The site on this target, a DUF35 domain-containing protein from the Terrabacteria group, poses a mixed chemical problem. Nonpolar side chains (L88, P92, L97, V101, L103, V116, I147, L148) lie close to charged ones (E32, D93, K98, R118). A binder has to cover the first kind with nonpolar surface while placing its own charges sensibly beside the second. Every structure and outcome below is computed, and no experiment stands behind any of them.

Target sequence, which may be one domain of the protein: MPLEPTLRVEDLRAWRGTMPVVSRYTVGPAGERFLRALKDEARLLGTRCGRCGVTYLPGRLFCERCFDELTEWIEVGPAGTVEAVTTLHLGPDGSRLKQPVLLALIRLDGADTVLVHRLGGIGAGDAQIGLRVKPVYAKAEQRTGSILDIVHFTPA

Starting binder, a nanobody: QVQLVESGGGLVQAGGSLRLSCAASRSMADFLHVGWYRQAPGKQRELVADIFLFVMINYADSVKGRFTIARDNAKNTAYLQMNSLKPEDTAVYYCNAADWEDLDDRLWGQGTQVTVSS

Predicted structure:
């Protein structure tokens, strides 16, 4: 089951114990351009719908509201705000994780959608809705073109 | 020492299927991120599919709907099921995994060749 970009804290807490076997994050057809900019330049690119005023991150080729083709790519973030957070203790097969994961929905400045990632450099007791965060990038030579080119988000 | 071993490549006709396996020398549950990459001759290595935070899956646009990534922690193995193969999918396929604390360390397999004939 895919993750929704607007997950709430309560939705994330429902995953604390047992998670669905498969979940997907949806990047849309433009995901390759987003990941390339992240890999090559440590830049976070979205697409903006001028008609609806919505900025999608990662970028999308078509607006979900009016269905216009989106050609305007804009840089968002790099800072953002935590909109939901939970602590995962178990993997989807019920096994205990090597260490807990702080899973967060992060809205980057200038974006109208959220990115799912983990928090680092902070304890679970301090991770809350409204927390300001920034990305920690992998070193340029270690980036592979995946979402893990952001190692985690950390308090700003 | 952690090792990743890819298998399951080979020669297949267009429209066919293959399943690639990536066996790890230790628990697959130790890896926050598992991904399949491919490199065609003369091209850069590119992400094909990955699993992030155990449940979040991404696919390259060129393979969406045709390829499926999965992990089986009990068998310490990740899989890439490749259906409706095209000649453009011809490449060496690499498995990559990242530990919780060693995200900058590269854990790559040796690669497995996939050749799709027209």

Both chains are numbered sequentially from their first residue. In the starting model, CDR2 residues F52, L53 and F54 cover target residues H117, I147, L103, P92 and L97. In CDR3, W100 lies over L97, K98, Q99 and V101, and D99 forms a salt bridge with K98. In CDR1, R26 sits near K98, a like charge. Each candidate is built from the reference, meaning the best design so far.

Candidate 1: A29L/H33Y

Summed up in a word, the predicted effect of the A29L/H33Y swap, both in CDR1, is "better". A29 only grazes target S95, whereas L29 rests firmly against it. H33 touches L148; Y33 keeps that contact and adds S146. Binder R106 also gains hydrogen bonds to T144 and S146, while L32 leaves R118. The larger side chains probably cover more of the target, though the two swaps are not separated. This candidate becomes the reference.

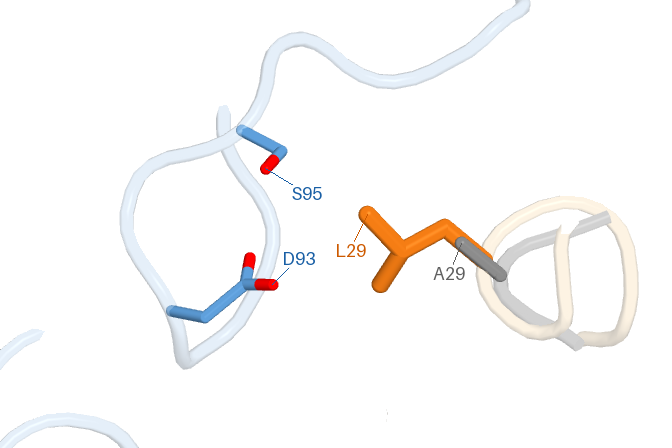
A29L beside target residues D93 and S95, with the old side chain in gray, the new one in orange and the target in blue. These views use one predicted model apiece and draw its polar contacts as dashes; the text goes by what most predictions agree on, which may be fewer bonds.

Candidate 2: Y33N/F54L

The Y33N/F54L swap leaves what is predicted to be a far weaker binder. In the reference, Y33 (CDR1) covers S146 and L148, and F54 (CDR2) covers P92 and L97. With N33 and L54 the model finds no placement it trusts, so no new contacts can be read. Asparagine is small and polar, a likely poor substitute for tyrosine against L148, but the pair does not show which swap matters. The reference stands.

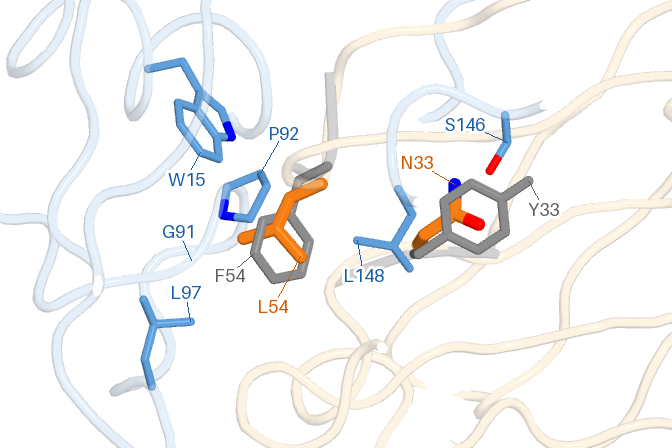
F54L and Y33N laid onto the earlier design's pose, near target residues W15, P92, L97, S146 and L148.

Candidate 3: D50G/F54L

Record for D50G/F54L, both in CDR2. Predicted outcome: large loss of affinity. D50 makes only slight contact with Y25 and S146, while F54 lies on P92 and L97. Neither G50 nor L54 can be placed with confidence. D50 has so little contact to lose that the contacts do not explain the size of the drop, and the blame cannot be assigned to either swap. The reference is unchanged.

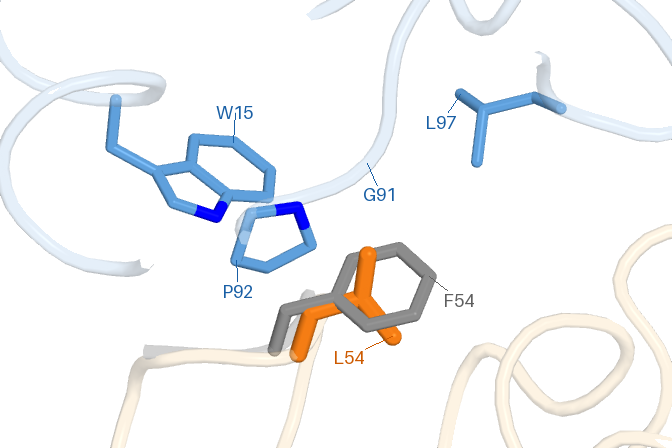
F54L laid onto the earlier design's pose, near target residues W15, G91, P92 and L97.

Candidate 4: Y33N/N58E

The binder bearing Y33N/N58E is predicted to underperform the reference by a wide margin. Y33 covers S146 and L148, and N58, in CDR2, rests on Y25. The model gives no reliable position for N33 or E58. As in candidate 2, asparagine gives up the aromatic ring that lies over L148, which may be costly; N58E also brings in a negative charge, and its share is unknown. The reference carries on.

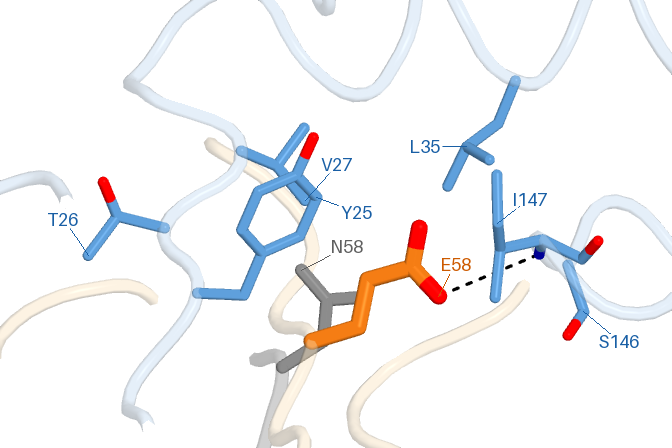
N58E near target residues Y25, T26, V27, L35, S146 and I147.

Candidate 5: L53N/F54Y

Predicted affinity class for L53N/F54Y, neighbors in CDR2: badly compromised. L53 covers L103 and H117, and F54 covers P92 and L97. Neither replacement settles into a trustworthy pose. F54Y keeps the ring and adds a hydroxyl, whereas L53N puts a polar amide where leucine meets nonpolar L103. The second looks the more disruptive, but that is an inference from polarity alone. The reference is kept.

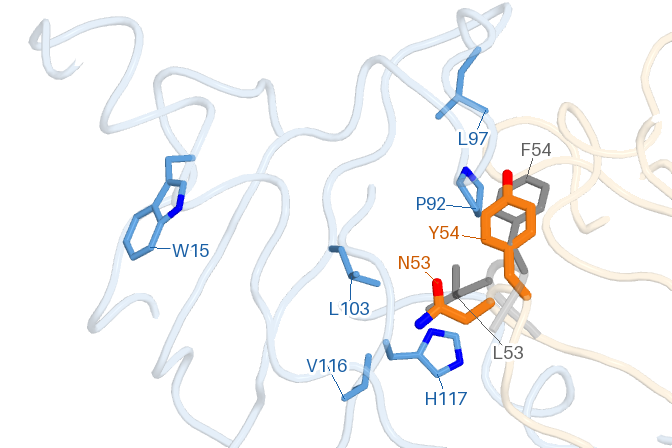
F54Y and L53N near target residues W15, P92, L97, L103, V116 and H117.

Candidate 6: F54G/L103P

In a word, the predicted effect of F54G/L103P is "neutral". Glycine at 54, in CDR2, has no side chain, and the steady contacts with P92 and L97 vanish. In CDR3, L103 touches R118, L148 and V151, but P103 keeps only R118. W100 also leaves Q99, and R106 no longer rests on T144. Binder L32 moves onto L148, which may offset some of this; otherwise the contacts do not explain the even result. The reference stays as it was.

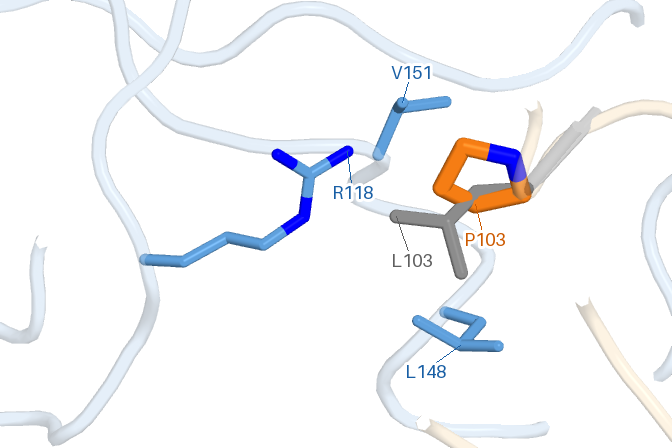
L103P near target residues R118, L148 and V151.

Candidate 7: R26L/L53K/E101L/R106K

The R26L/L53K/E101L/R106K swap leaves, by prediction, a much weaker binder. R26 sits beside K98, a like charge, and L53 covers L103 and H117. In CDR3, E101 forms a salt bridge with K98 and a hydrogen bond to Q99, while R106 hydrogen-bonds to T144 and S146 and pairs with D149. None of the four new side chains is placed confidently. Leucine at 101 cannot pair with K98, a plausible cost among several. The reference remains.

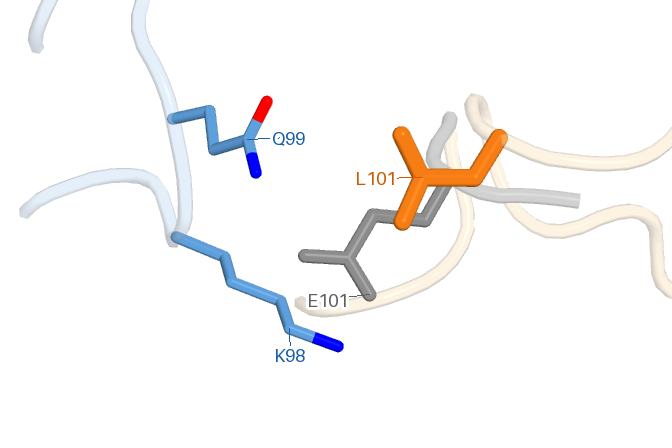
E101L laid onto the earlier design's pose, near target residues K98 and Q99.

Candidate 8: D30S/L53A

Record for D30S/L53A. Predicted outcome: no real change in affinity. D30, in CDR1, lies against K98, while S30 only brushes P92. L53 covers L103 and H117; the smaller A53 meets V116 instead. The whole pose shifts: L29 trades S95 for P92, L32 reaches R118, Y37 hydrogen-bonds to S146, F54 leaves L97, and R26 moves away from K98. Alanine is still nonpolar, which may help it suit V116. The reference is not replaced.

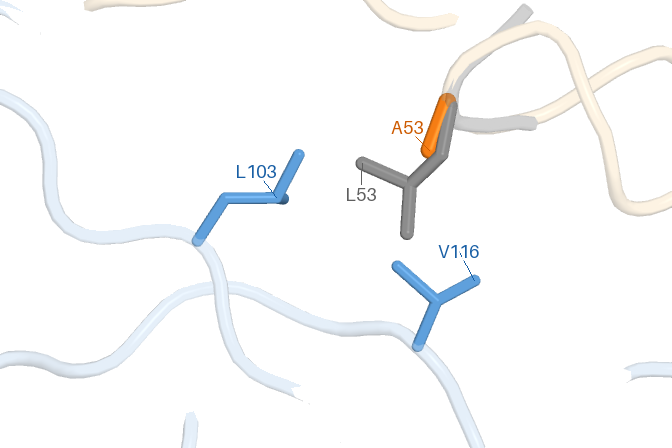
L53A with the old binder laid onto the new pose, near target residues L103 and V116.

Candidate 9: W100E/L103P

The binder bearing W100E/L103P, both in CDR3, is predicted to outperform the reference. W100 spans L97, K98 and Q99, while E100 keeps only Q99. L103 touches R118, L148 and V151; P103 keeps the last two, and L32 takes up R118. Listed contacts shrink overall, so they do not explain the gain, and the two swaps are not separated. Both are carried forward in a new reference.

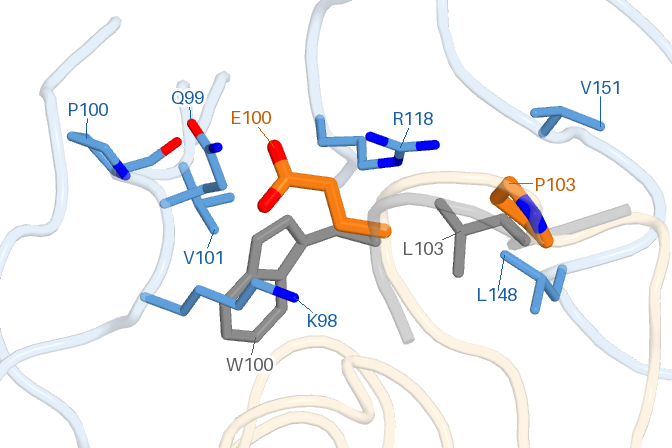
W100E and L103P near target residues K98, Q99, V101, R118, L148 and V151.

Candidate 10: E100W/E101D

Predicted affinity class for E100W/E101D: unaltered. E100 rests on Q99, whereas the restored W100 lies on V101. E101 barely meets K98 and Q99; D101 forms a salt bridge with K98 and a hydrogen bond to Q99. Aspartate keeps the negative charge that suits K98, which may be why this position tolerates the shorter acid. Even so, the added polar contacts bring no predicted advantage. The reference holds.

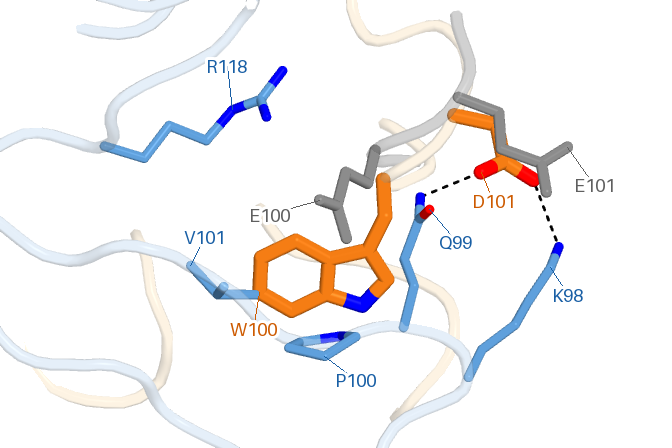
E100W and E101D near target residues K98, Q99, P100, V101 and R118.

Candidate 11: F52A/L53V/F54R/E100I

In a word, the predicted effect of F52A/L53V/F54R/E100I is "worse", and by a large margin. F52 covers H117, I147 and L148; L53 covers L103, H117 and R118; F54 covers W15, P92 and L97; E100 touches Q99. No replacement has a dependable pose. Three CDR2 positions change at once, and F54R puts a charge where a ring met nonpolar residues, one likely penalty among four swaps. The reference is retained.

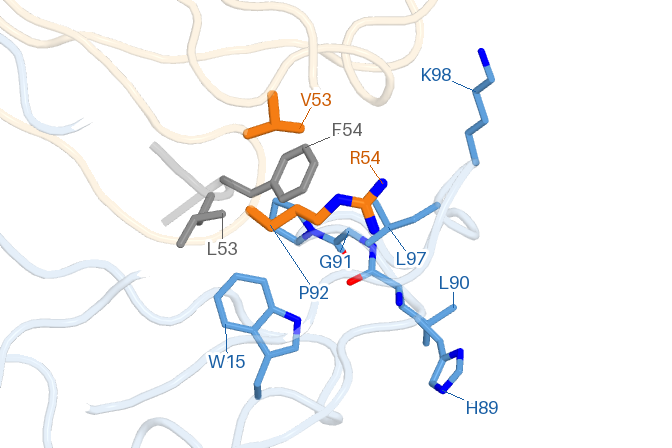
F54R and L53V laid onto the earlier design's pose, near target residues W15, P92, L97 and K98.

Candidate 12: L53W/Y59Q

The L53W/Y59Q swap, in CDR2, leaves a binder predicted to be far weaker. L53 lies on L103, H117 and R118, while Y59 only skims R24. The model cannot place W53 or Q59 with confidence. Tryptophan is nonpolar but much larger than leucine, so size may be the difficulty at 53. Y59 has little contact to lose, though its part is not isolated. The reference does not change.

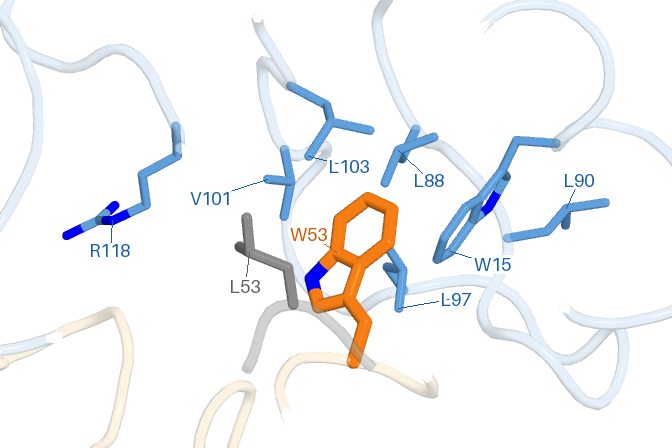
L53W laid onto the earlier design's pose, near target residues W15, L88, V101, L103 and R118.

Candidate 13: D30N/L53S/N58L/Y59F

Record for D30N/L53S/N58L/Y59F. Predicted outcome: large loss of affinity. Here the new contacts can be read. N30 still grazes K98. S53 barely reaches L88 and L103, where L53 covered L103, H117 and R118. N58 gives up Y25 and a hydrogen bond to T26, while L58 lies on V27. The backbone at F59 gains hydrogen bonds with Y25 and V27, and P103 loses L148. Small, polar serine probably covers the nonpolar patch poorly, though three other swaps accompany it. The reference stands again.

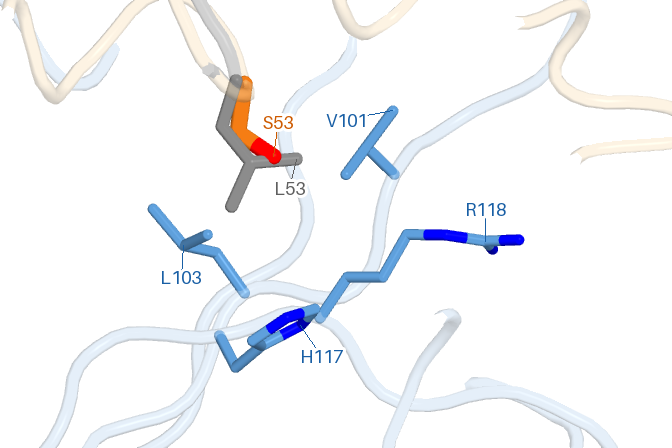
L53S near target residues V101, L103, H117 and R118.

Candidate 14: L53I/E101R

The binder bearing L53I/E101R is predicted to underperform the reference heavily. L53 covers L103, H117 and R118, and E101 lightly touches K98 and Q99. Neither new side chain finds a convincing position. Isoleucine is as nonpolar as leucine, but E101R puts a positive charge close to K98, where repulsion is a plausible cause. The pair does not prove it. The reference is kept.

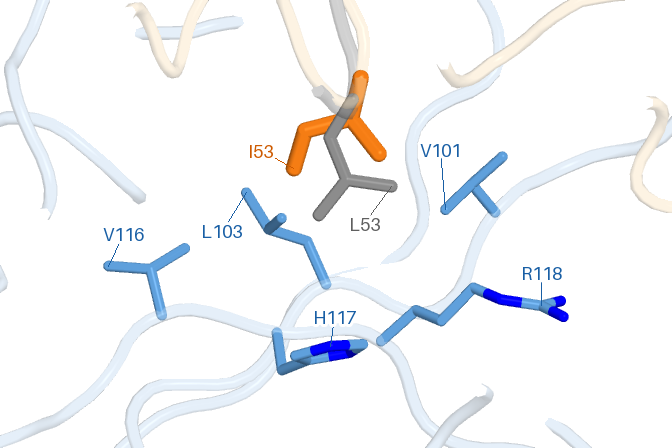
L53I laid onto the earlier design's pose, near target residues V101, L103, V116, H117 and R118.

Candidate 15: D30S/F54L/E100W/D104S

Predicted affinity class for D30S/F54L/E100W/D104S: improved. S30 loses the light touch on K98. L54 keeps P92 but drops W15 and L97. E100 met only Q99, while W100 now lies on L88, P92, V101 and L103. D104 leaves A138, and S104 just brushes V151. The pose shifts, with L29 on P92, L53 on V116 instead of H117, V55 on L7, and R26 away from K98. Broad aromatic cover over nonpolar residues is a likely contributor, but four swaps arrive together. This candidate becomes the reference.

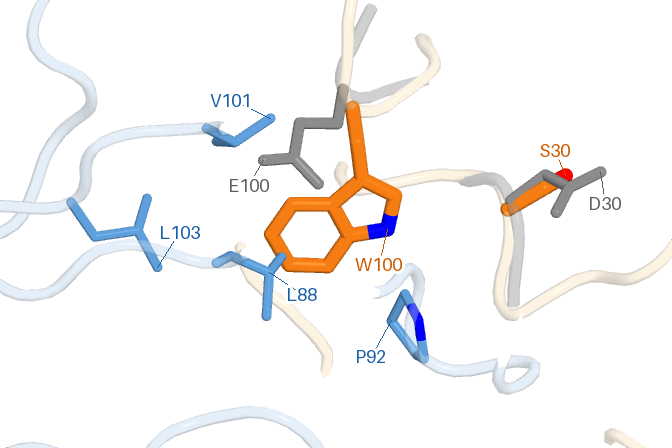
E100W and D30S with the old binder laid onto the new pose, near target residues L88, P92, V101 and L103.

Best design overall, predicted to be far better than the starting binder: QVQLVESGGGLVQAGGSLRLSCAASRSMLSFLYVGWYRQAPGKQRELVADIFLLVMINYADSVKGRFTIARDNAKNTAYLQMNSLKPEDTAVYYCNAADWEDPSDRLWGQGTQVTVSS

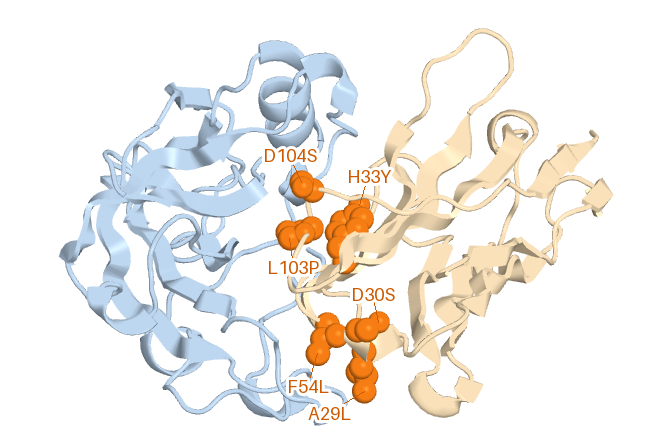
The whole final complex, with the target in pale blue, the binder in pale orange and the side chains that differ from the start as orange spheres.

What this target wants from a binder

The predictions favor a nonpolar core from CDR2 and CDR3. F52 covers H117, I147 and L148, and its only replacement, alanine, appears in a failing group. Position 53 favors leucine: N, K, V, W, S and I all occur in much weaker candidates, and only alanine holds level, yet none was tried alone. Position 54 is more forgiving. Leucine appears in two failures and in the best design, and glycine in an even result, so partners clearly matter.

At 33, tyrosine over S146 and L148 is favored, and asparagine fails in both its pairings. At 100, tryptophan and glutamate each appear in improved candidates; tryptophan offers the wider nonpolar cover. Proline at 103 is accepted in an even result and an improved one.

Near K98, the predictions favor an acid at 101. Glutamate or aspartate serves, while leucine and arginine appear only in failures. R106, which hydrogen-bonds to T144, is best kept, on thinner evidence. What to avoid, as far as grouped swaps can show, is polar or charged side chains at 53, asparagine at 33, and positive charge at 101.